Target, a cysteine hydrolase family protein from Faecalibacillus intestinalis (possibly a single domain of it): MKKLLIVVDYQKDFVNGSLGFKEAEDLDEYLASLIDQYHQNKDDVIFTFDTHQNNYLETQEGKNLPIEHCIKNSDGWELYGKVNTAKKEYDICIEKTTFGSLELGNYLKGKAYSQNMLIL

Starting design, a 90-residue minibinder: SNNLTIIIYDPRGEELERFNIDIDEVSRYEEGDVEVEVEEEDDYKFITINFRGRRFELMVLDDNPFAVRSRTGYVLEIEDPDGDVVKIVV

Predicted complex (target, then binder):
Amino acid sequence: MKKLLIVVDYQKDFVNGSLGFKEAEDLDEYLASLIDQYHQNKDDVIFTFDTHQNNYLETQEGKNLPIEHCIKNSDGWELYGKVNTAKKEYDICIEKTTFGSLELGNYLKGKAYSQNMLIL
Amino acid sequence: SNNLTIIIYDPRGEELERFNIDIDEVSRYEEGDVEVEVEEEDDYKFITINFRGRRFELMVLDDNPFAVRSRTGYVLEIEDPDGDVVKIVV
């Protein structure tokens, strides 16, 4: 039996920054404990990062949501709080510009997970 | 057949809802506070879960992701018939 934890875009801009909300802030402690449990059990943890360049507001996505966020290497792009502390260097990180990720999908196909692969 | 067990947790880790659905057999499921729609495309299934005013949008892919934005701060746990578990923080 394999377990996989996918941590989707738990970045400062989505938690307490420009696009933040209360439930995301409340999640930090529970999510960090899940990450610790998965590492302790040798289960897999994958992080996704919404990742944009400095020209975001000029892109089609930036025209649809005209709030700059998750600019690569900015403070808002970094993981939030205790979740950031719980992450290990060996955890797989996938950068994406949309909700879906072909890279995540291809990664999961290469692993012995269920055929029911879920991507946010 | 692909009978999934889906569990919804709040931001503090409390289990709020648990249900089973065979996404190969069922295009719509309704029980209590849960409404699920399963849309099949050529290469993937798109799953929409509505739970107490919260919308979870998921894809089950063969090759190519499409996403609709949804941020709830809740955790979904999905167990397939083989006992493999995926937790997704959404």
């Amino acid at each position: 039996m394999k377990k996989l934890l996918i941590v989707v875009d738990y970045q400062k801009d989505f938690v307490n920054g420009s696009l933040g909300f209360k439930e995301a802030e409340d999640l930090d402690e529970y999510l960090a404990s899940l990450i610790d449990q998965y590492h302790q059990n040798k289960d897999d943890v994958i992080f996704t990062f919404d990742t944009h360049q400095n020209n975001y507001l000029e892109t089609q996505e930036g025209k649809n949501l005209p709030i700059e966020h998750c600019i690569k290497n900015s403070d808002g792009w970094e993981l939030y709080g205790k979740v950031n502390t719980a992450k290990k260097e060996y955890d797989i990180c996938i950068e994406k510009t949309t909700f879906g990720s072909l890279e995540l999908g291809n990664y999961l196909k290469g692993k012995a997970y269920s055929q029911n692969m879920l991507i946010l | 057949s692909n009978n999934l067990t889906i569990i919804i947790y709040d931001p503090r880790g409390e289990e709020l809802e648990r249900f089973n659905i065979d996404i190969d057999e069922v295009s719509r499921y309704e029980e209590g506070d849960v409404e699920v729609e399963v849309e099949e495309e050529d290469d993937y299934k798109f799953i929409t879960i509505n739970f107490r005013g919260r919308r979870f949008e998921l894809m089950v892919l063969d090759d190519n992701p499409f996403a609709v934005r949804s941020r709830t701060g809740y955790v979904l746990e999905i167990e397939d018939p083989d006992g493999d578990v995926v937790k997704i923080v959404v």

The site centred on a target strand running from K2 to V8. The binder's C-terminal strand paired with it, with V85, K87 and V89 making backbone hydrogen bonds to target K2, L4 and I6. Alongside, binder P11 lay against E23, D26 and L27 of a target helix, and binder V75 against target Y30. Binder R54 and R71 formed salt bridges with target E23 and D9 respectively, while binder A67 and R69 rested on F99 in a target loop.

All structures were computed, and each outcome reflects how a prediction model rated the interface, with nothing measured. Every substitution was in the binder, and each mutant was compared with its parent, the best design up to that point.

P11W + I78K was far inferior to the starting design by the score. The model could not place it confidently, so its contacts are unknown. In the parent, P11 fitted against the target helix and I78, on a strand, against target L118. Tryptophan may have been too large for the first spot, and lysine brought a charge to a hydrophobic contact at the second.

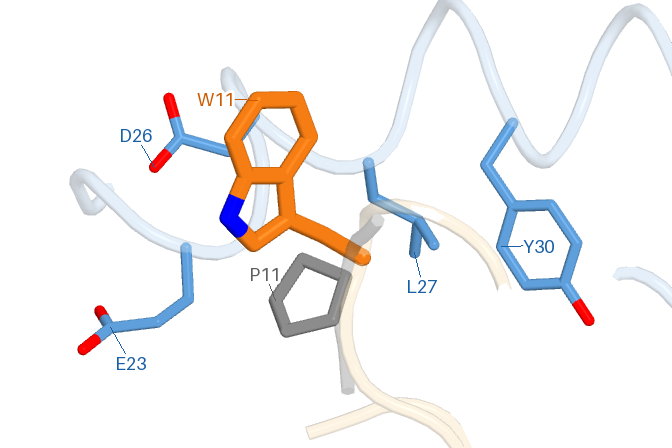
P11W laid onto the parent's pose near target E23, D26, L27 and Y30, with the old side chain in gray, the new one in orange and target residues in blue. These views use one predicted model apiece and draw its polar contacts as dashes; the discussion ignores those that don't recur across predictions.

R54Y + R71L underperformed badly in silico and had no reliable pose. Both arginines had paired with target acids, R54 with E23 and R71 with D9, and R71 had also leaned on target F21. Neither replacement can form a salt bridge, which probably outweighed any relief from removing the positive charge near target K96.

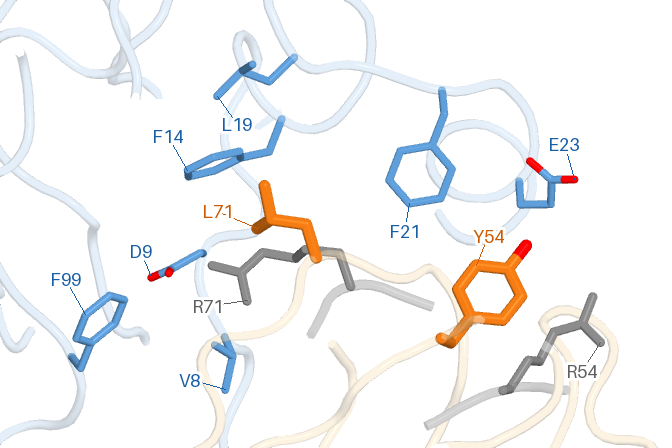
R54Y + R71L with target D9, F14, F21 and E23.

F66I + K87E was predicted to be advantageous and became the parent. On the pairing strand, K87 had packed against target L34. Glutamate kept the backbone bonds to target L4 and I6 and accepted a hydrogen bond from target Y38, a natural partner for a carboxylate. I66, on another strand, grazed target S101, L104 and G105, where phenylalanine had made no steady contact, and binder V85 picked up target K3. The Y38 bond is an appealing explanation, but the substitutions were not tested separately.

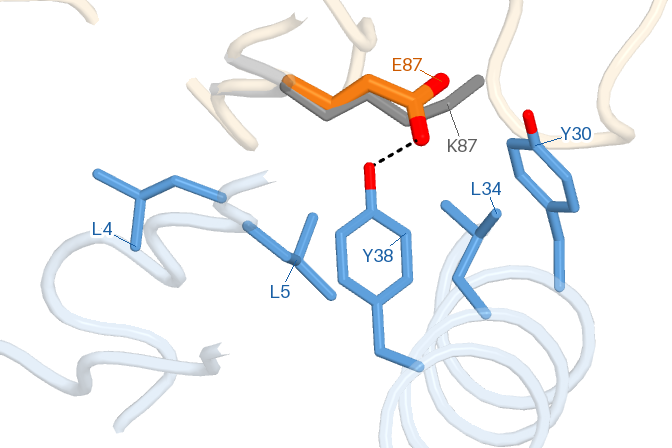
K87E with target L4, L5, Y30, L34 and Y38.

P11S + L61Y was inferior by the score. Serine still touched target D26 and L27 but lost E23. On its strand, position 61 merely exchanged a glancing contact with target K109 for one with L102. The binder also shifted, and its V86 came off target L4. Proline restricts the backbone, so a looser loop could have contributed.

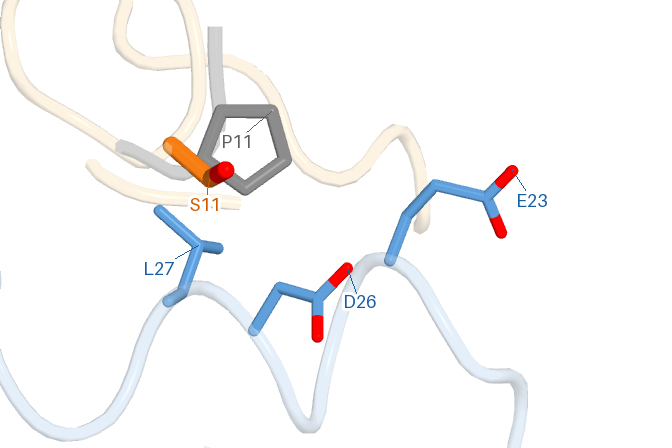
P11S with target E23, D26 and L27.

E57L + D62P was predicted to be severely damaging, and no dependable pose emerged. E57, a strand residue, had no steady target contact, but D62 in a loop had formed a salt bridge with target K109. Proline removed that charge and may also have distorted the loop.

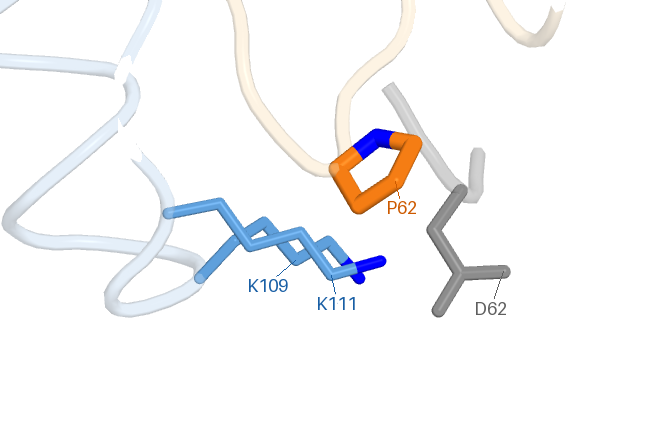
D62P laid onto the parent's pose near target K109 and K111.

D10W + P11Q underperformed by a wide margin in silico. In this loop, D10 had only brushed target Y30, whereas tryptophan packed on target E23. Glutamine kept target D26 and L27 and hydrogen-bonded to the E23 backbone. However, binder V75 lost target Y30. The new contacts may have come at the cost of a poorer overall fit along the helix.

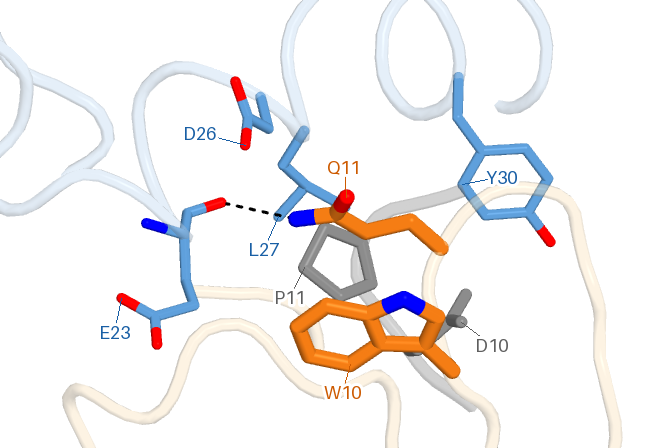
D10W + P11Q with target E23, D26, L27 and Y30.

Y44F + D62I was inferior to the parent by the score. Strand position 44 made no steady target contact with either ring. Isoleucine at 62 gave up the salt bridge to target K109 and gained nothing in return. That lost charge pair is the likelier cause, though an effect of Y44F on the binder's fold cannot be excluded.

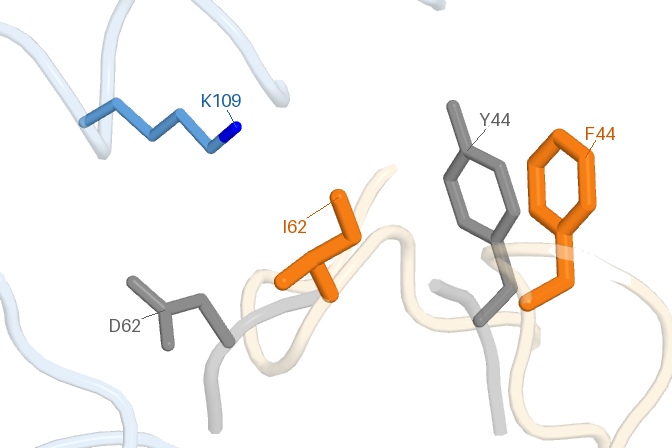
Y44F + D62I with target K109, the parent laid onto the mutant's pose.

For V75Y + V85Y, the prediction was heavy damage, with no trustworthy placement. V75 had packed on target Y30 from one strand, while V85, on the pairing strand, had bonded to the backbone of target K2 and L4 and touched K3. Valine is compact and favors strands, and one or both sites may have lacked room for tyrosine.

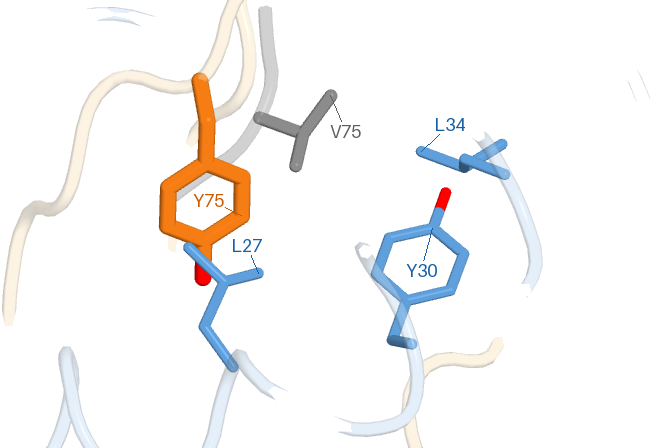
V75Y laid onto the parent's pose near target L27, Y30 and L34.

A67L + R69E underperformed in silico. In this parent, unlike the starting design, neither strand residue A67 nor loop residue R69 had a steady target contact. Glutamate made none either, and leucine barely reached target I119. Binder V68, between them, lost its packing on target V8, suggesting that the pair disturbed how this segment sat.

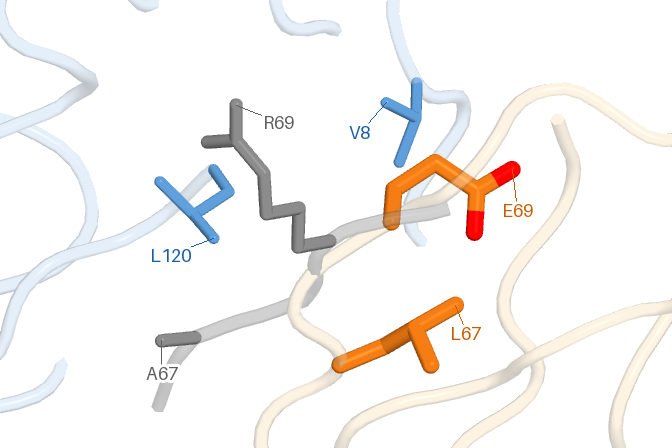
A67L + R69E with target V8 and L120, the parent laid onto the mutant's pose.

P11Y + N64F was markedly inferior by the score. Tyrosine retained only target D26 of proline's helix contacts, and phenylalanine lost the faint touch that strand residue N64 had on target K109. The binder shifted, bringing its I78 onto target L118 but breaking the R71 salt bridge to target D9 and the bonds from D84 and V85 to the target K2 backbone. The disruption thus spread well beyond the substituted sites.

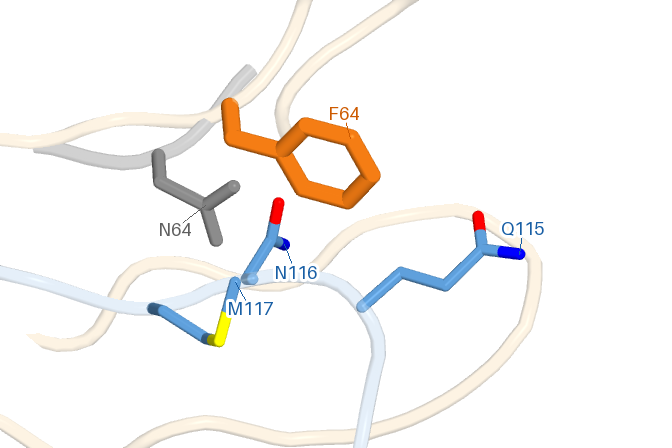
N64F with target Q115, N116 and M117, the parent laid onto the mutant's pose.

I21V + R69L outperformed the parent in silico and replaced it, carrying F66I + K87E along. Leucine at 69 packed on target F99, where the parent's arginine had no steady contact. A nonpolar side chain suits an aromatic face, so this is the plausible source of the gain. Binder strand position 21 stayed clear of the target before and after, although an indirect contribution remains possible.

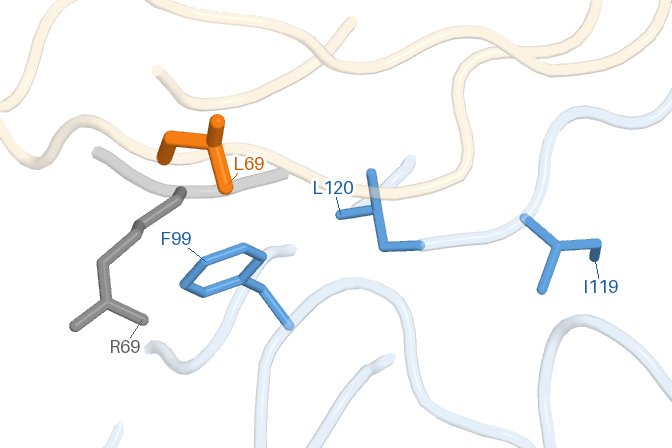
R69L with target F99, I119 and L120.

Y9P + A67L was predicted to be highly damaging, and the model found no convincing pose. In the new parent, Y9 packed on target Y30 and A67 on target F99. Proline removed an aromatic contact and put a residue with no backbone NH into a strand. Leucine may have crowded position 67, as it had also appeared in an earlier losing pair.

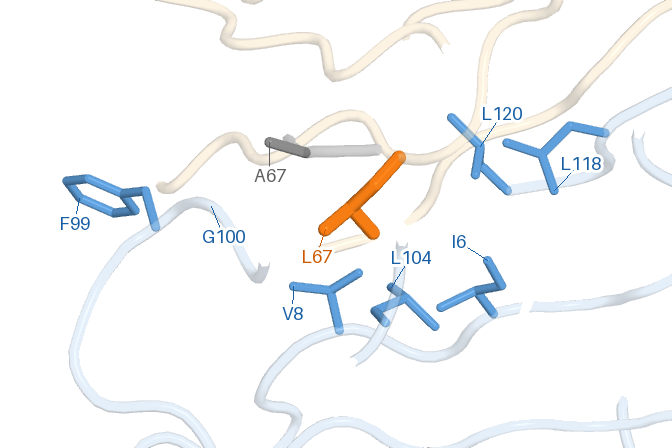
A67L with target I6, V8, F99, L118 and L120.

P11Y + R71H was far inferior by the score. Tyrosine held target D26 and L27 but not E23. Histidine kept arginine's packing on target F14 and F21, but its link to target D9 was a hydrogen bond in place of a salt bridge, as expected of a shorter, mostly neutral side chain. Binder R12 also lost its salt bridge to target D26, and binder I88 lost target V8. Either substitution could have been responsible.

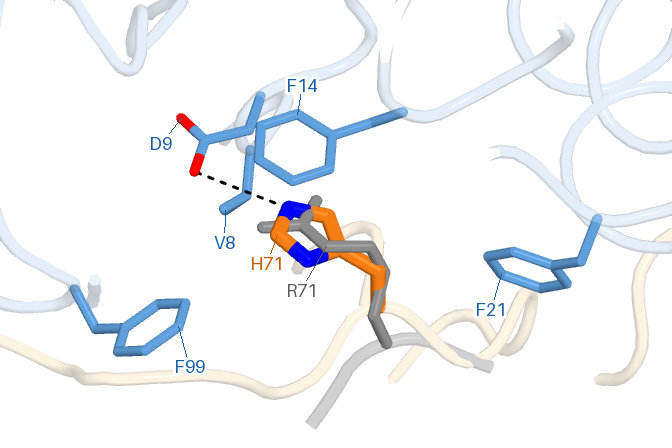
R71H with target V8, D9, F14, F21 and F99.

P65A + V86S underperformed severely in silico, leaving the pose uncertain. Both were strand residues on hydrophobic parts of the target, P65 on L118 and V86 on L4 and I6. Alanine offers less surface, and serine would put a hydroxyl against nonpolar side chains while favoring the pairing strand less than valine does.

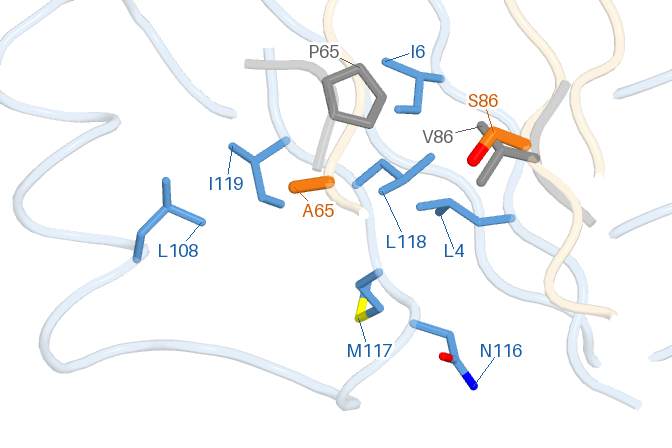
P65A + V86S laid onto the parent's pose near target L4, I6 and L118.

G13S + T72R was predicted to do major damage and could not be positioned with confidence. These loop residues had only skimmed the target, G13 at Y30 and T72 at F21 and E23. Such light contacts do not explain the size of the drop, though loop geometry or crowding might.

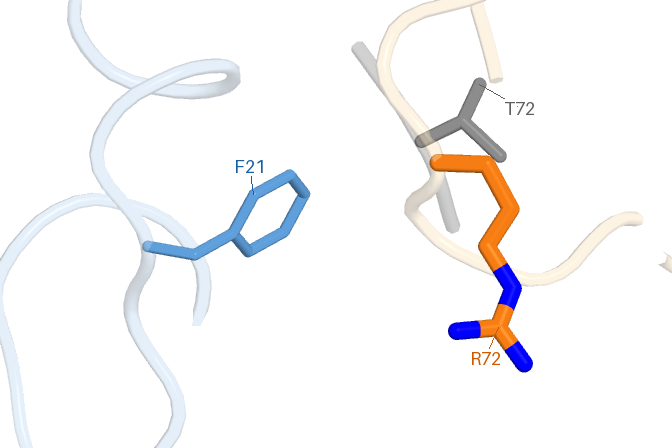
T72R with target F21.

V68I + E87A was strongly inferior by the score, again without a credible pose. V68 had packed on target V8, and E87 had both packed against and hydrogen-bonded to target Y38. Alanine cannot make that side-chain bond, and even isoleucine's extra carbon may have been too much between the strands.

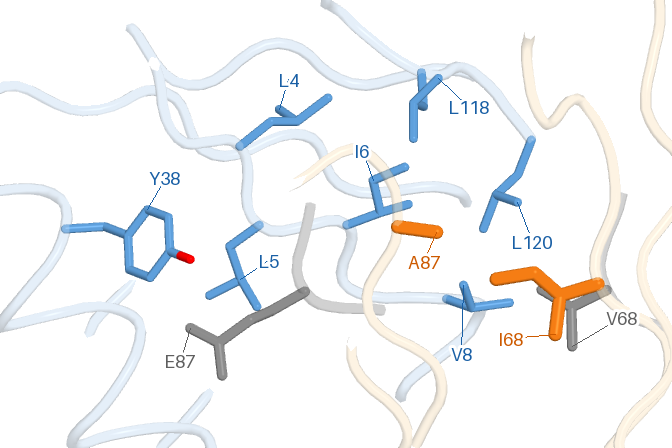
V68I + E87A laid onto the parent's pose near target L4, I6, V8 and Y38.

V85A + E87K underperformed greatly in silico. Alanine kept the backbone bond to target L4 but lost K2 and K3. Lysine preserved the strand pairing at 87 and returned to target L34, abandoning Y38. New packing of binder L58 on target I119 and binder N64 on target L108 evidently did not compensate. This fits a preference for glutamate at 87, but fraying at 85 could matter as much.

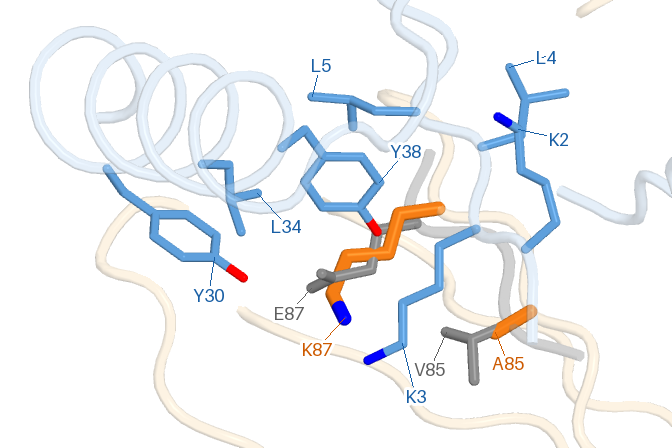
V85A + E87K with target K2, K3, L4, L34 and Y38.

R54K + L69G was predicted to be damaging. Lysine maintained the salt bridge to target E23, whereas glycine lost the packing on target F99. Binder I88 also came off target I6 and V8, while binder P65 gained target I119. With the charge pair intact, the missing leucine and a more flexible loop are the likelier causes.

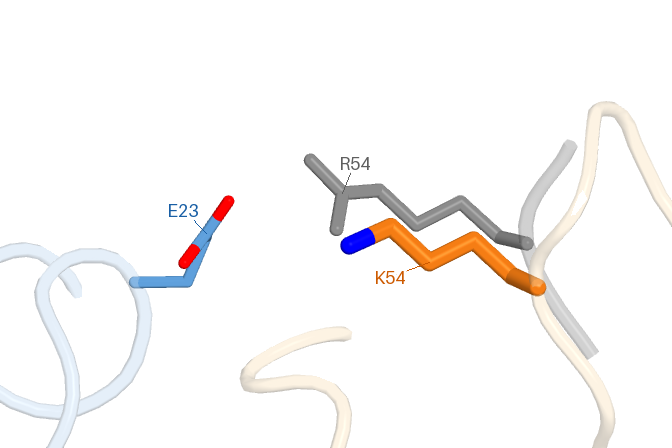
R54K with target E23.

G13Y + G73R was much inferior by the score, with no reliable placement. Both loop glycines had lain just within reach of the target, G13 near Y30 and G73 near F21, E23 and L27. Large side chains may not fit there, or the loops may need backbone angles that glycine adopts most easily.

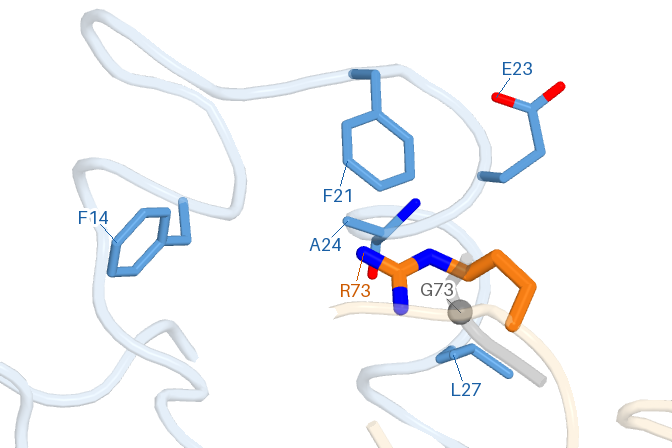
G73R with target F14, F21, E23, A24 and L27.

The best design overall carried I21V + F66I + R69L + K87E. It was far superior to the start by the score, and its interface was predicted with confidence.

Its sequence: SNNLTIIIYDPRGEELERFNVDIDEVSRYEEGDVEVEVEEEDDYKFITINFRGRRFELMVLDDNPIAVLSRTGYVLEIEDPDGDVVEIVV

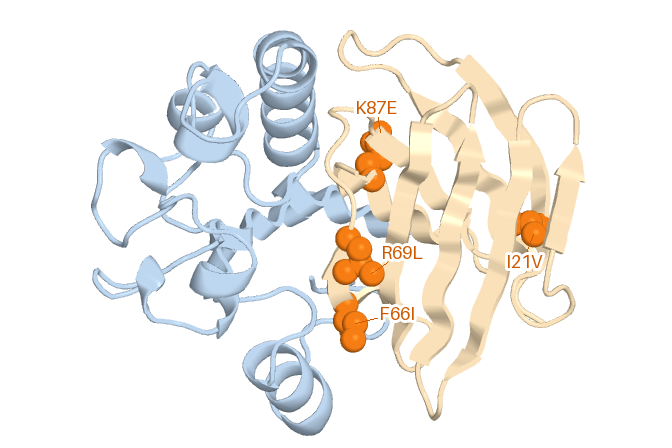
The final complex, with the target in pale blue, the binder in pale orange and the side chains that differ from the start as orange spheres.

The predictions favor a binder that pairs a strand with target K2, L4 and I6 and backs it with aliphatic side chains: V85 on K3, V86 on L4 and I6, I88 on I6, V8 and L120, and V89 on L27 and L31. They also favor glutamate at binder 87 for target Y38, leucine at 69 for target F99, and compact residues at 65, 67 and 68 against target L118, F99 and V8. Along the target helix, the preferred arrangement kept binder P11 on E23, D26 and L27, with binder Y9 and V75 on Y30. Positive side chains met the target's acids, R71 at D9, R54 at E23 and R12 at D26, and mutants that removed binder D62, seen pairing with target K109, also fared worse.

The changes to avoid, by these predictions, are replacing P11 or the loop glycines at 13 and 73, adding bulk at 67, 75 or 85, shrinking the valines of the pairing strand, and giving up salt bridges. Since every mutant carried two substitutions, each single-position preference remains an inference.